# Mutating a minibinder against a YadA C-terminal domain-containing protein

The target was a YadA C-terminal domain-containing protein from Pasteurellaceae.

Target sequence: MADGVKPTDAVNKRQLDKVSADLDKTKRKLKAGVAGAVAVANIPQVTQAGANLLGVGVGNYNGESAIAVGYSKASDNNKVILKMSAGATTQGDYTFGAGMGYQWK

Starting binder sequence: HPKSYYLKLIGDLIEQLPKYVDTLISILDLILGPDSKENKRNKRNIARGFKRQFKALVKGFEAVENVGDDPEEIMAAFAAAYIKAN

A model of the two together, with the target as the first chain:
Amino acid sequence: MADGVKPTDAVNKRQLDKVSADLDKTKRKLKAGVAGAVAVANIPQVTQAGANLLGVGVGNYNGESAIAVGYSKASDNNKVILKMSAGATTQGDYTFGAGMGYQWK
Amino acid sequence: HPKSYYLKLIGDLIEQLPKYVDTLISILDLILGPDSKENKRNKRNIARGFKRQFKALVKGFEAVENVGDDPEEIMAAFAAAYIKAN
Repeated sequence: MADGVKPTDAVNKRQLDKVSADLDKTKRKLKAGVAGAVAVANIPQVTQAGANLLGVGVGNYNGESAIAVGYSKASDNNKVILKMSAGATTQGDYTFGAGMGYQWK
Repeated sequence: HPKSYYLKLIGDLIEQLPKYVDTLISILDLILGPDSKENKRNKRNIARGFKRQFKALVKGFEAVENVGDDPEEIMAAFAAAYIKAN
């Protein structure tokens, strides 16, 4: 059976199999993205004034995994905290993030 | 005052940035192994992305120098400049 071209044409098995394969790939990449977010979320944050912290986080979601590294720093008076992160997933995608906070008593 | 804390923080980071990136790459070498094409690509892309995030943070902090001490204005200036630089 030839490929469907017109809107009223039937699709053949080859056309359906391609859609199914594309869906499977999209699903794996999205699951890996979730694992990447989990990895970033588990990187520890600096807890002492003036300190620097280098950290690693890992994540897994439904069979996909990720690793992330991060850096955080607190100002000398401990009022300002910044952080950055970068990670890689088992699907070959990358995640990046940064943040800033202000804290007081 | 809050702005002097930002300036010192950024100055310290600029001086240490290459060392922090090298340290993160060394950590990745311990975890991922040093020898495959895939691991080398991952390390390069992570290091490149991390430097981009640092540069965007610097642009955000530079924008804070141009506003007053209102926390809402500080956060807005930081966010707008960070997004623009990224």

All structures and binding effects below were predicted by computation, and none was measured.

## Trial 1

Predicted binding with asparagine in place of binder Asp22 was about the same. Neither version had a reliable placement on the target, so no contacts could be assigned to this helix 1 position. The starting design remained the parent sequence.

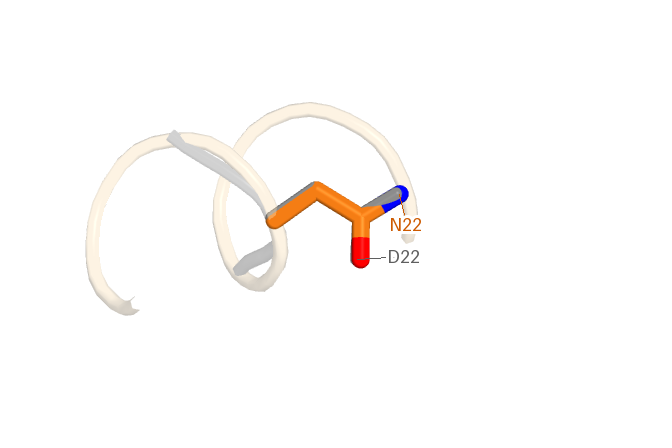
Asparagine in place of Asp22, with the old side chain gray and the new one orange; target residues, blue in close-ups, were too distant to draw. The close-ups each come from a single predicted structure, whose polar contacts are dashed; the text follows the consensus of the predictions, so the two can differ.

## Trial 2

Serine in place of binder Asn42 was computed to be roughly equivalent to the parent sequence. Shortening this polar side chain in helix 2 left the binding mode unresolved, and the mutation was dropped.

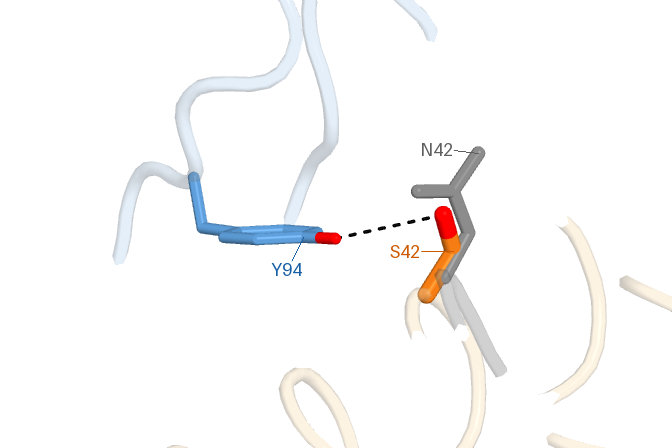
Serine in place of Asn42, with target Tyr94.

## Trial 3

Our model suggested that valine in place of binder Pro2, together with aspartate in place of Tyr5, enhanced recognition of the target. The binder now had a credible placement, with Val2 against target Tyr102 and Asp5 against target Val80. The start of helix 1 may have fitted the target's strands better, though neither mutation could be credited alone. Both entered the parent sequence.

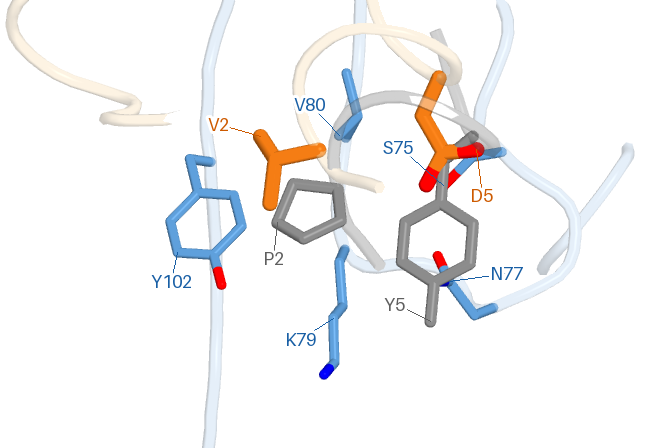
Valine in place of Pro2 and aspartate in place of Tyr5, with target Ser75, Val80 and Tyr102.

## Trial 4

With phenylalanine in place of binder Leu57, predicted binding appeared unchanged. This helix 2 position exchanged target Met84 for Ala98, while binder Tyr20 left target Met84 and Ala86 for Leu54. The hydrophobic gains and losses probably balanced, and leucine stayed.

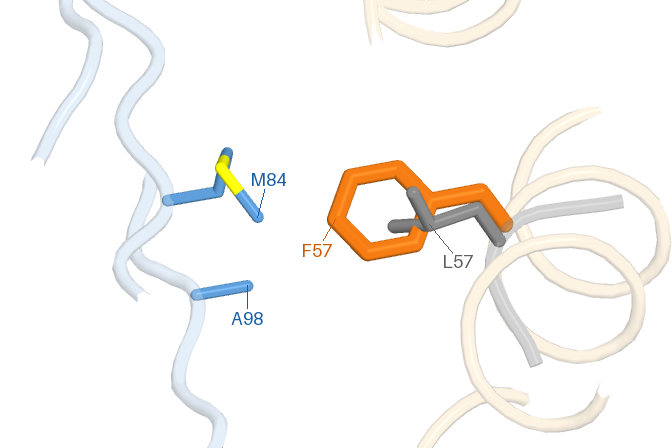
Phenylalanine in place of Leu57, with target Met84 and Ala98.

## Trial 5

Modelled binding with isoleucine in place of binder Leu28 was about the same. Leucine had rested against target Ala88 from helix 1, whereas its beta-branched isomer only grazed it. Binder Asn42 gained a hydrogen bond to target Tyr94, perhaps compensating for this and for packing lost by binder Tyr20. The mutation was not kept.

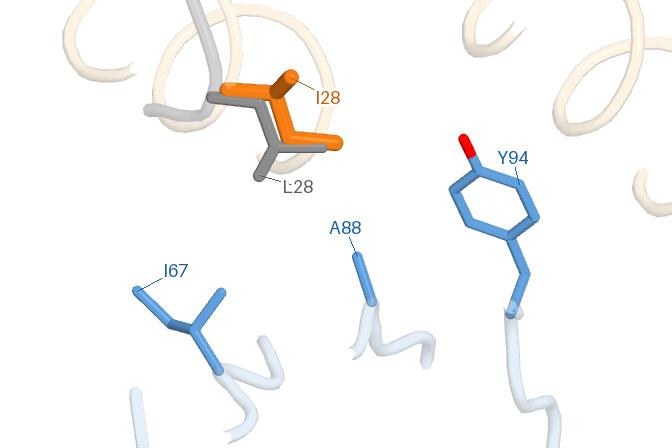
Isoleucine in place of Leu28, with target Ile67, Ala88 and Tyr94.

## Trial 6

Glycine in place of binder Asp5 plus isoleucine in place of Met75 gave weaker predicted binding than the parent sequence. Asp5 had met target Val80, and Met75, in helix 3, had met target Met100. The variant could not be placed reliably. Glycine removes the side chain and tends to loosen helices, while isoleucine has less reach than methionine, so either could have been responsible. Both were discarded.

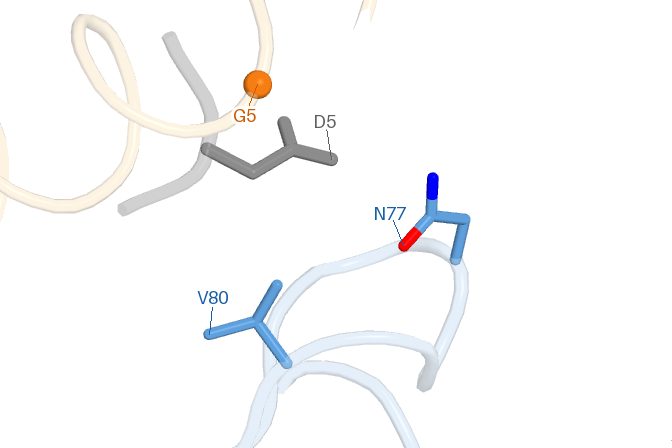
Glycine in place of Asp5, with target Asn77 and Val80.

## Trial 7

Our model suggested that serine in place of binder Leu9, with tyrosine in place of Phe50, severely hindered recognition. Leu9, in helix 1, had nestled among target Lys73, Ser75, Val80, Ile81 and Leu82, whereas Phe50, in helix 2, had only brushed target Phe96. No dependable binding mode remained. Putting small, polar serine into the leucine's site was the likelier cause, although it was not tested alone. The parent sequence stood.

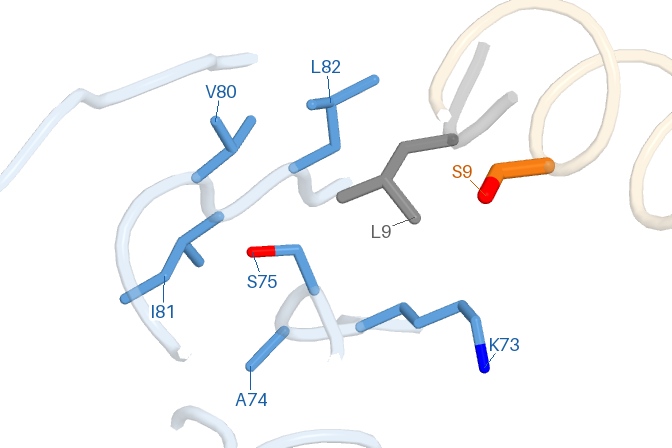
Serine in place of Leu9, overlaid on the earlier pose, with target Lys73, Ser75, Val80, Ile81 and Leu82.

## Trial 8

With isoleucine in place of binder Tyr20, computed binding seemed unchanged. The helix 1 tyrosine had spanned target Val69, Tyr71, Met84, Ser85 and Ala86, of which isoleucine retained only Tyr71. The binder shifted, bringing its Thr23 and Leu24 onto target Leu54 and its Leu28 onto target Val69, which may have offset the losses. The mutation was not carried into the next trial.

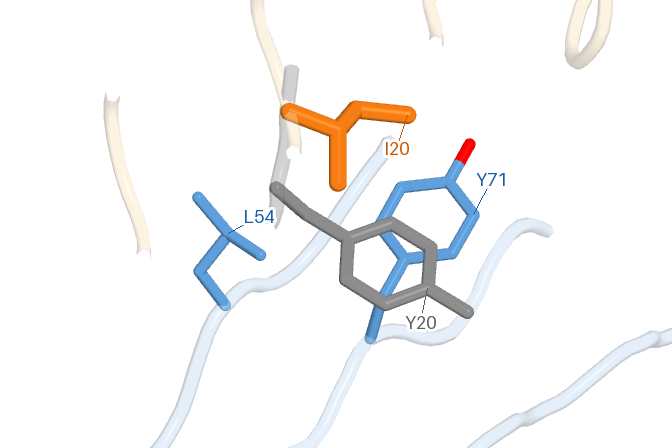
Isoleucine in place of Tyr20, with the old binder overlaid on the new pose beside target Leu54 and Tyr71.

## Trial 9

Predicted binding with glutamine in place of binder Arg52 and tryptophan in place of Phe78 was about the same. In helix 2, glutamine lost the arginine's hydrogen bond to target Tyr94. In helix 3, the larger ring kept target Met100 and also covered Ala98 and Gly99. These effects may have cancelled, or both may have been small. Neither mutation was retained.

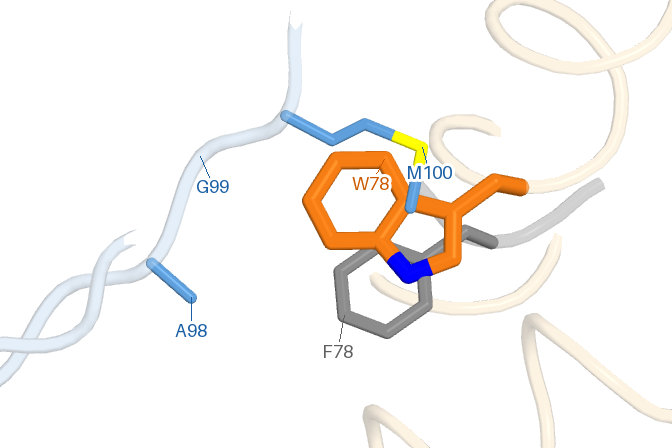
Tryptophan in place of Phe78, with target Ala98, Gly99 and Met100.

## Trial 10

Tyrosine in place of binder Leu57 was modelled as roughly equivalent to the parent sequence. It kept target Met84, added Leu82 and Ala98, and hydrogen-bonded to the target backbone at Lys83 and Gly99. Among other rearrangements, however, binder Ile10 lost target Leu82 and Met100. The ring may have redistributed packing more than it added any, and leucine stayed.

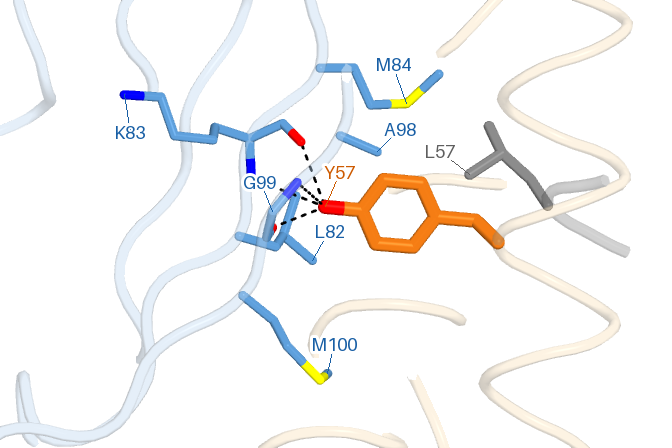
Tyrosine in place of Leu57, with target Leu82, Lys83, Met84, Ala98 and Gly99.

## Trial 11

Our model suggested that arginine in place of binder Ile27, with leucine in place of Ile46, hindered recognition. Ile27, in helix 1, had leaned on target Ile67, while Ile46, in helix 2, had skimmed target Ala88, Tyr94 and Phe96. The variant's placement was uncertain. A charge beside nonpolar target Ile67 was a plausible cause, but the leucine could not be excluded. Both mutations were dropped.

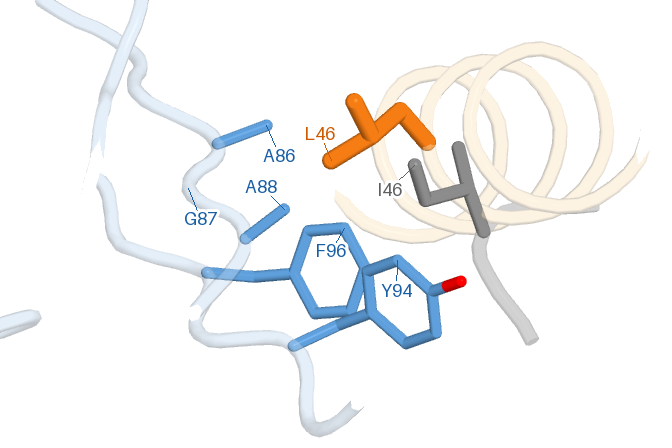
Leucine in place of Ile46, with target Ala88, Tyr94 and Phe96.

## Trial 12

With methionine in place of binder Thr23 and serine in place of Arg52, predicted binding looked unchanged. Methionine reached from helix 1 to target Leu54 while keeping Val69, but serine gave up the hydrogen bond to target Tyr94. Extra nonpolar contact may have balanced a polar loss, and the parent sequence stood.

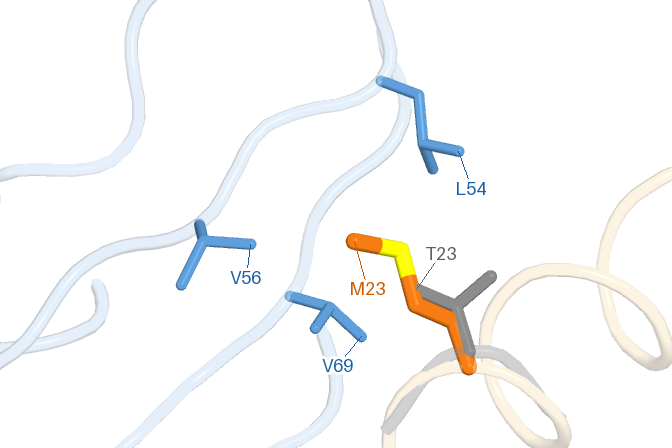
Methionine in place of Thr23, with target Leu54, Val56 and Val69.

## Trial 13

Computed binding with glutamate in place of binder Phe50 was stronger. Both side chains made only glancing contact with target Phe96, so the contacts did not explain the gain. The position apparently needed no aromatic ring, and Glu50 joined the parent sequence.

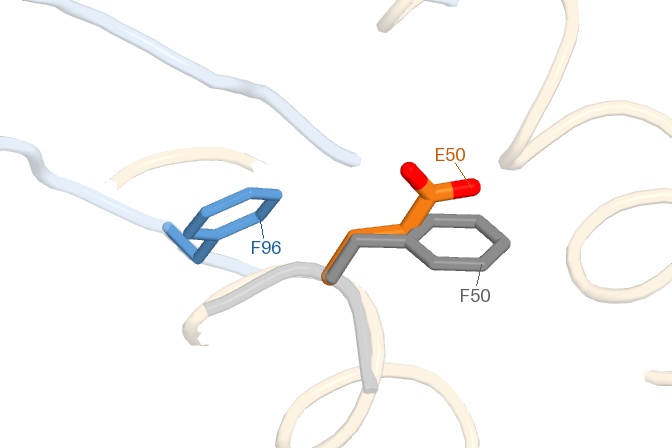
Glutamate in place of Phe50, with target Phe96.

## Trial 14

Asparagine in place of binder Asp22 plus isoleucine in place of Thr23 gave stronger predicted binding than the parent sequence. Position 22 had no lasting target contact before or after. Ile23 kept target Val69 and added Leu54, a nonpolar pair that plausibly suited it better than threonine with its hydroxyl. Asparagine alone had been neutral in trial 1, but in a different background, so the credit remained shared. Both were carried forward.

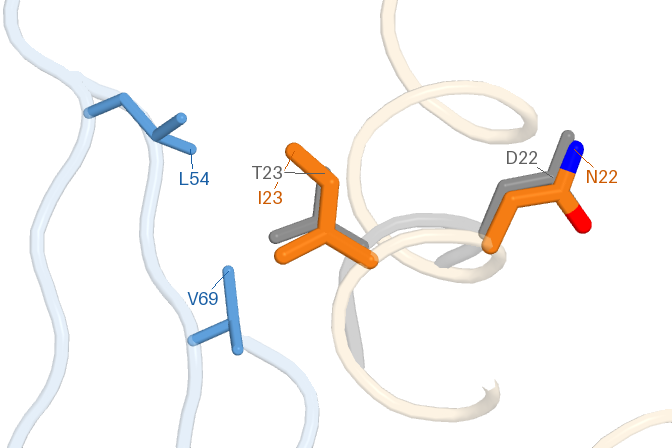
Asparagine in place of Asp22 and isoleucine in place of Thr23, with target Leu54 and Val69.

## Trial 15

Our model suggested that alanine in place of binder Asp5, with lysine in place of Arg41, hindered recognition. Asp5 had contacted target Ser75 and Val80, whereas the shorter alanine scarcely reached Val80. In helix 2, position 41 lost a faint contact with target Gln91, and binder Gln53 lost its hydrogen bond to the backbone of target Gly97. As in trial 6, aspartate seemed useful at position 5, but a second mutation clouded the inference. Neither was kept.

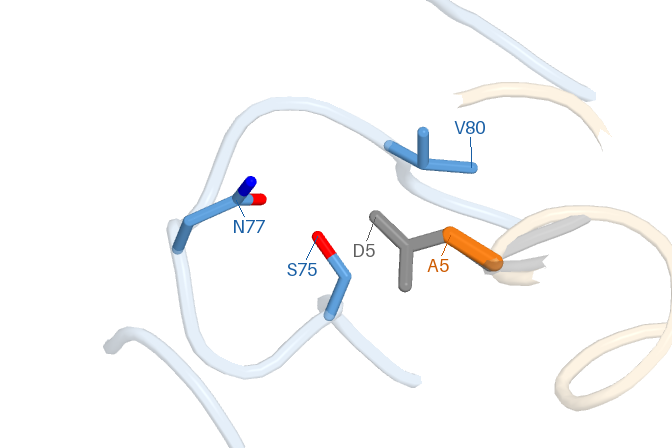
Alanine in place of Asp5, with target Ser75, Asn77 and Val80.

## Trial 16

With lysine in place of binder Gln53, predicted binding was greatly reduced. Glutamine had lain against target Phe96 and hydrogen-bonded to the backbone of Gly97. Lysine kept both interactions and added a bond to the backbone of target Ser85, so the contacts alone did not explain the drop. Partly burying a positive charge without an acidic partner may have cost more than the bond returned. Glutamine stayed.

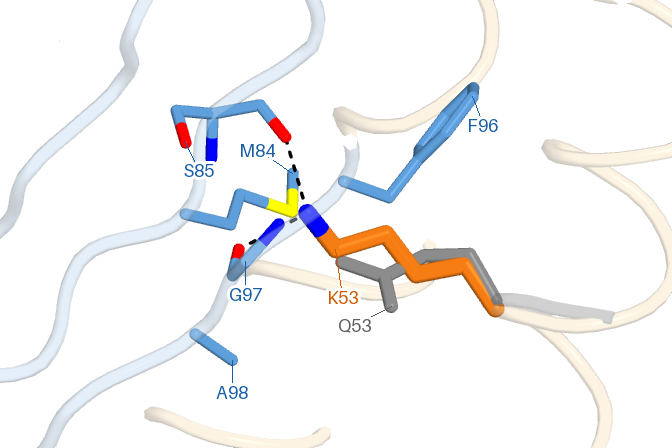
Lysine in place of Gln53, with target Ser85, Phe96 and Gly97.

## Trial 17

Predicted binding with isoleucine in place of binder Tyr20 was much stronger. Tyrosine had contacted target Leu54, Val69, Gly70 and Met84; isoleucine sat against Val69, Met84, Ser85 and Ala86. Binder Leu17 also gained target Phe96, and binder Leu24 and Leu28 gained target Ile67, suggesting that the smaller side chain let helix 1 settle along the strands.

The same mutation had been neutral in trial 8, before the binder carried Asn22, Ile23 and Glu50. Its value therefore seemed to depend on that background, perhaps on Ile23 one helical turn away. Ile20 was kept.

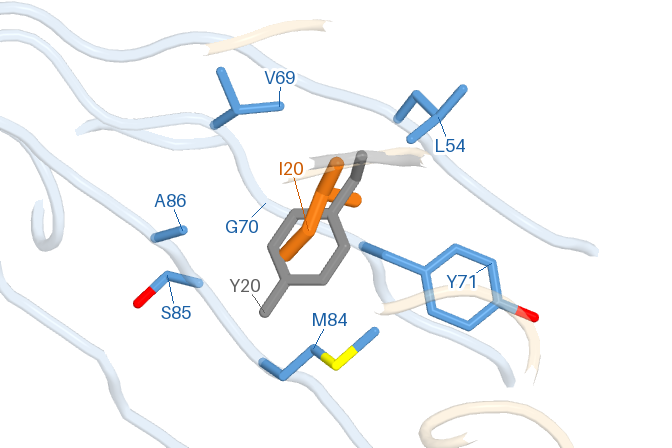
Isoleucine in place of Tyr20, with target Leu54, Val69, Met84, Ser85 and Ala86.

## The final design and what the predictions favored

The trial 17 design was the best overall, with far stronger predicted binding than the start and a confidently modelled interface. Its new residues were Val2, Asp5, Ile20, Asn22, Ile23 and Glu50.

Final binder sequence: HVKSDYLKLIGDLIEQLPKIVNILISILDLILGPDSKENKRNKRNIARGEKRQFKALVKGFEAVENVGDDPEEIMAAFAAAYIKAN

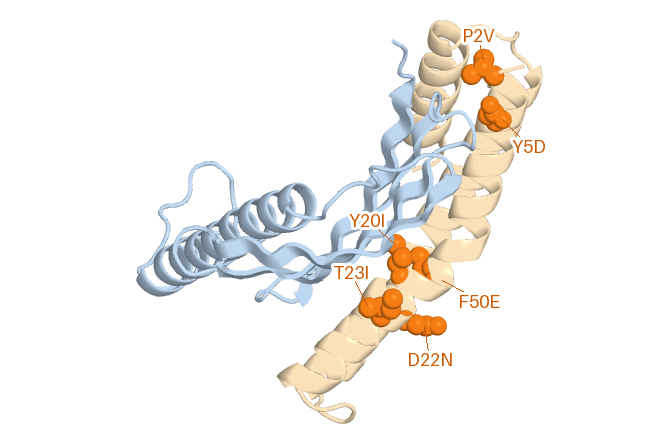
The final complex, with the target pale blue, the binder pale orange and side chains that differ from the start as orange spheres.

The predictions favored a hydrophobic helix face laid across the target's largely nonpolar strands. In binder helix 1, Tyr6, Leu9, Ile10 and Leu13 gathered around target Leu82, while Leu17 and Val21 met target Phe96. Binder Ile20, Ile23, Leu24, Ile27 and Leu28 covered the patch around target Ile67 and Val69. Aliphatic side chains suited this stretch, although isoleucine outperformed tyrosine at position 20 only in the later background. At the start of the helix, Val2 and Asp5 were favored as a pair.

In binder helix 2, the predictions favored neutral glutamine at position 53, bonded to the backbone of target Gly97, and glutamate over phenylalanine at position 50. Helix 3 supplied Met75, Phe78 and Tyr82 to the nonpolar surface around target Ala98 and Met100.

The clearest thing to avoid was lysine at binder position 53. Paired mutations also cautioned against serine at 9, arginine at 27, and glycine or alanine at 5. Larger rings at 57, or at 78 in a paired trial, brought no predicted gain, so extra contacts at one residue were a poor guide to the whole interface.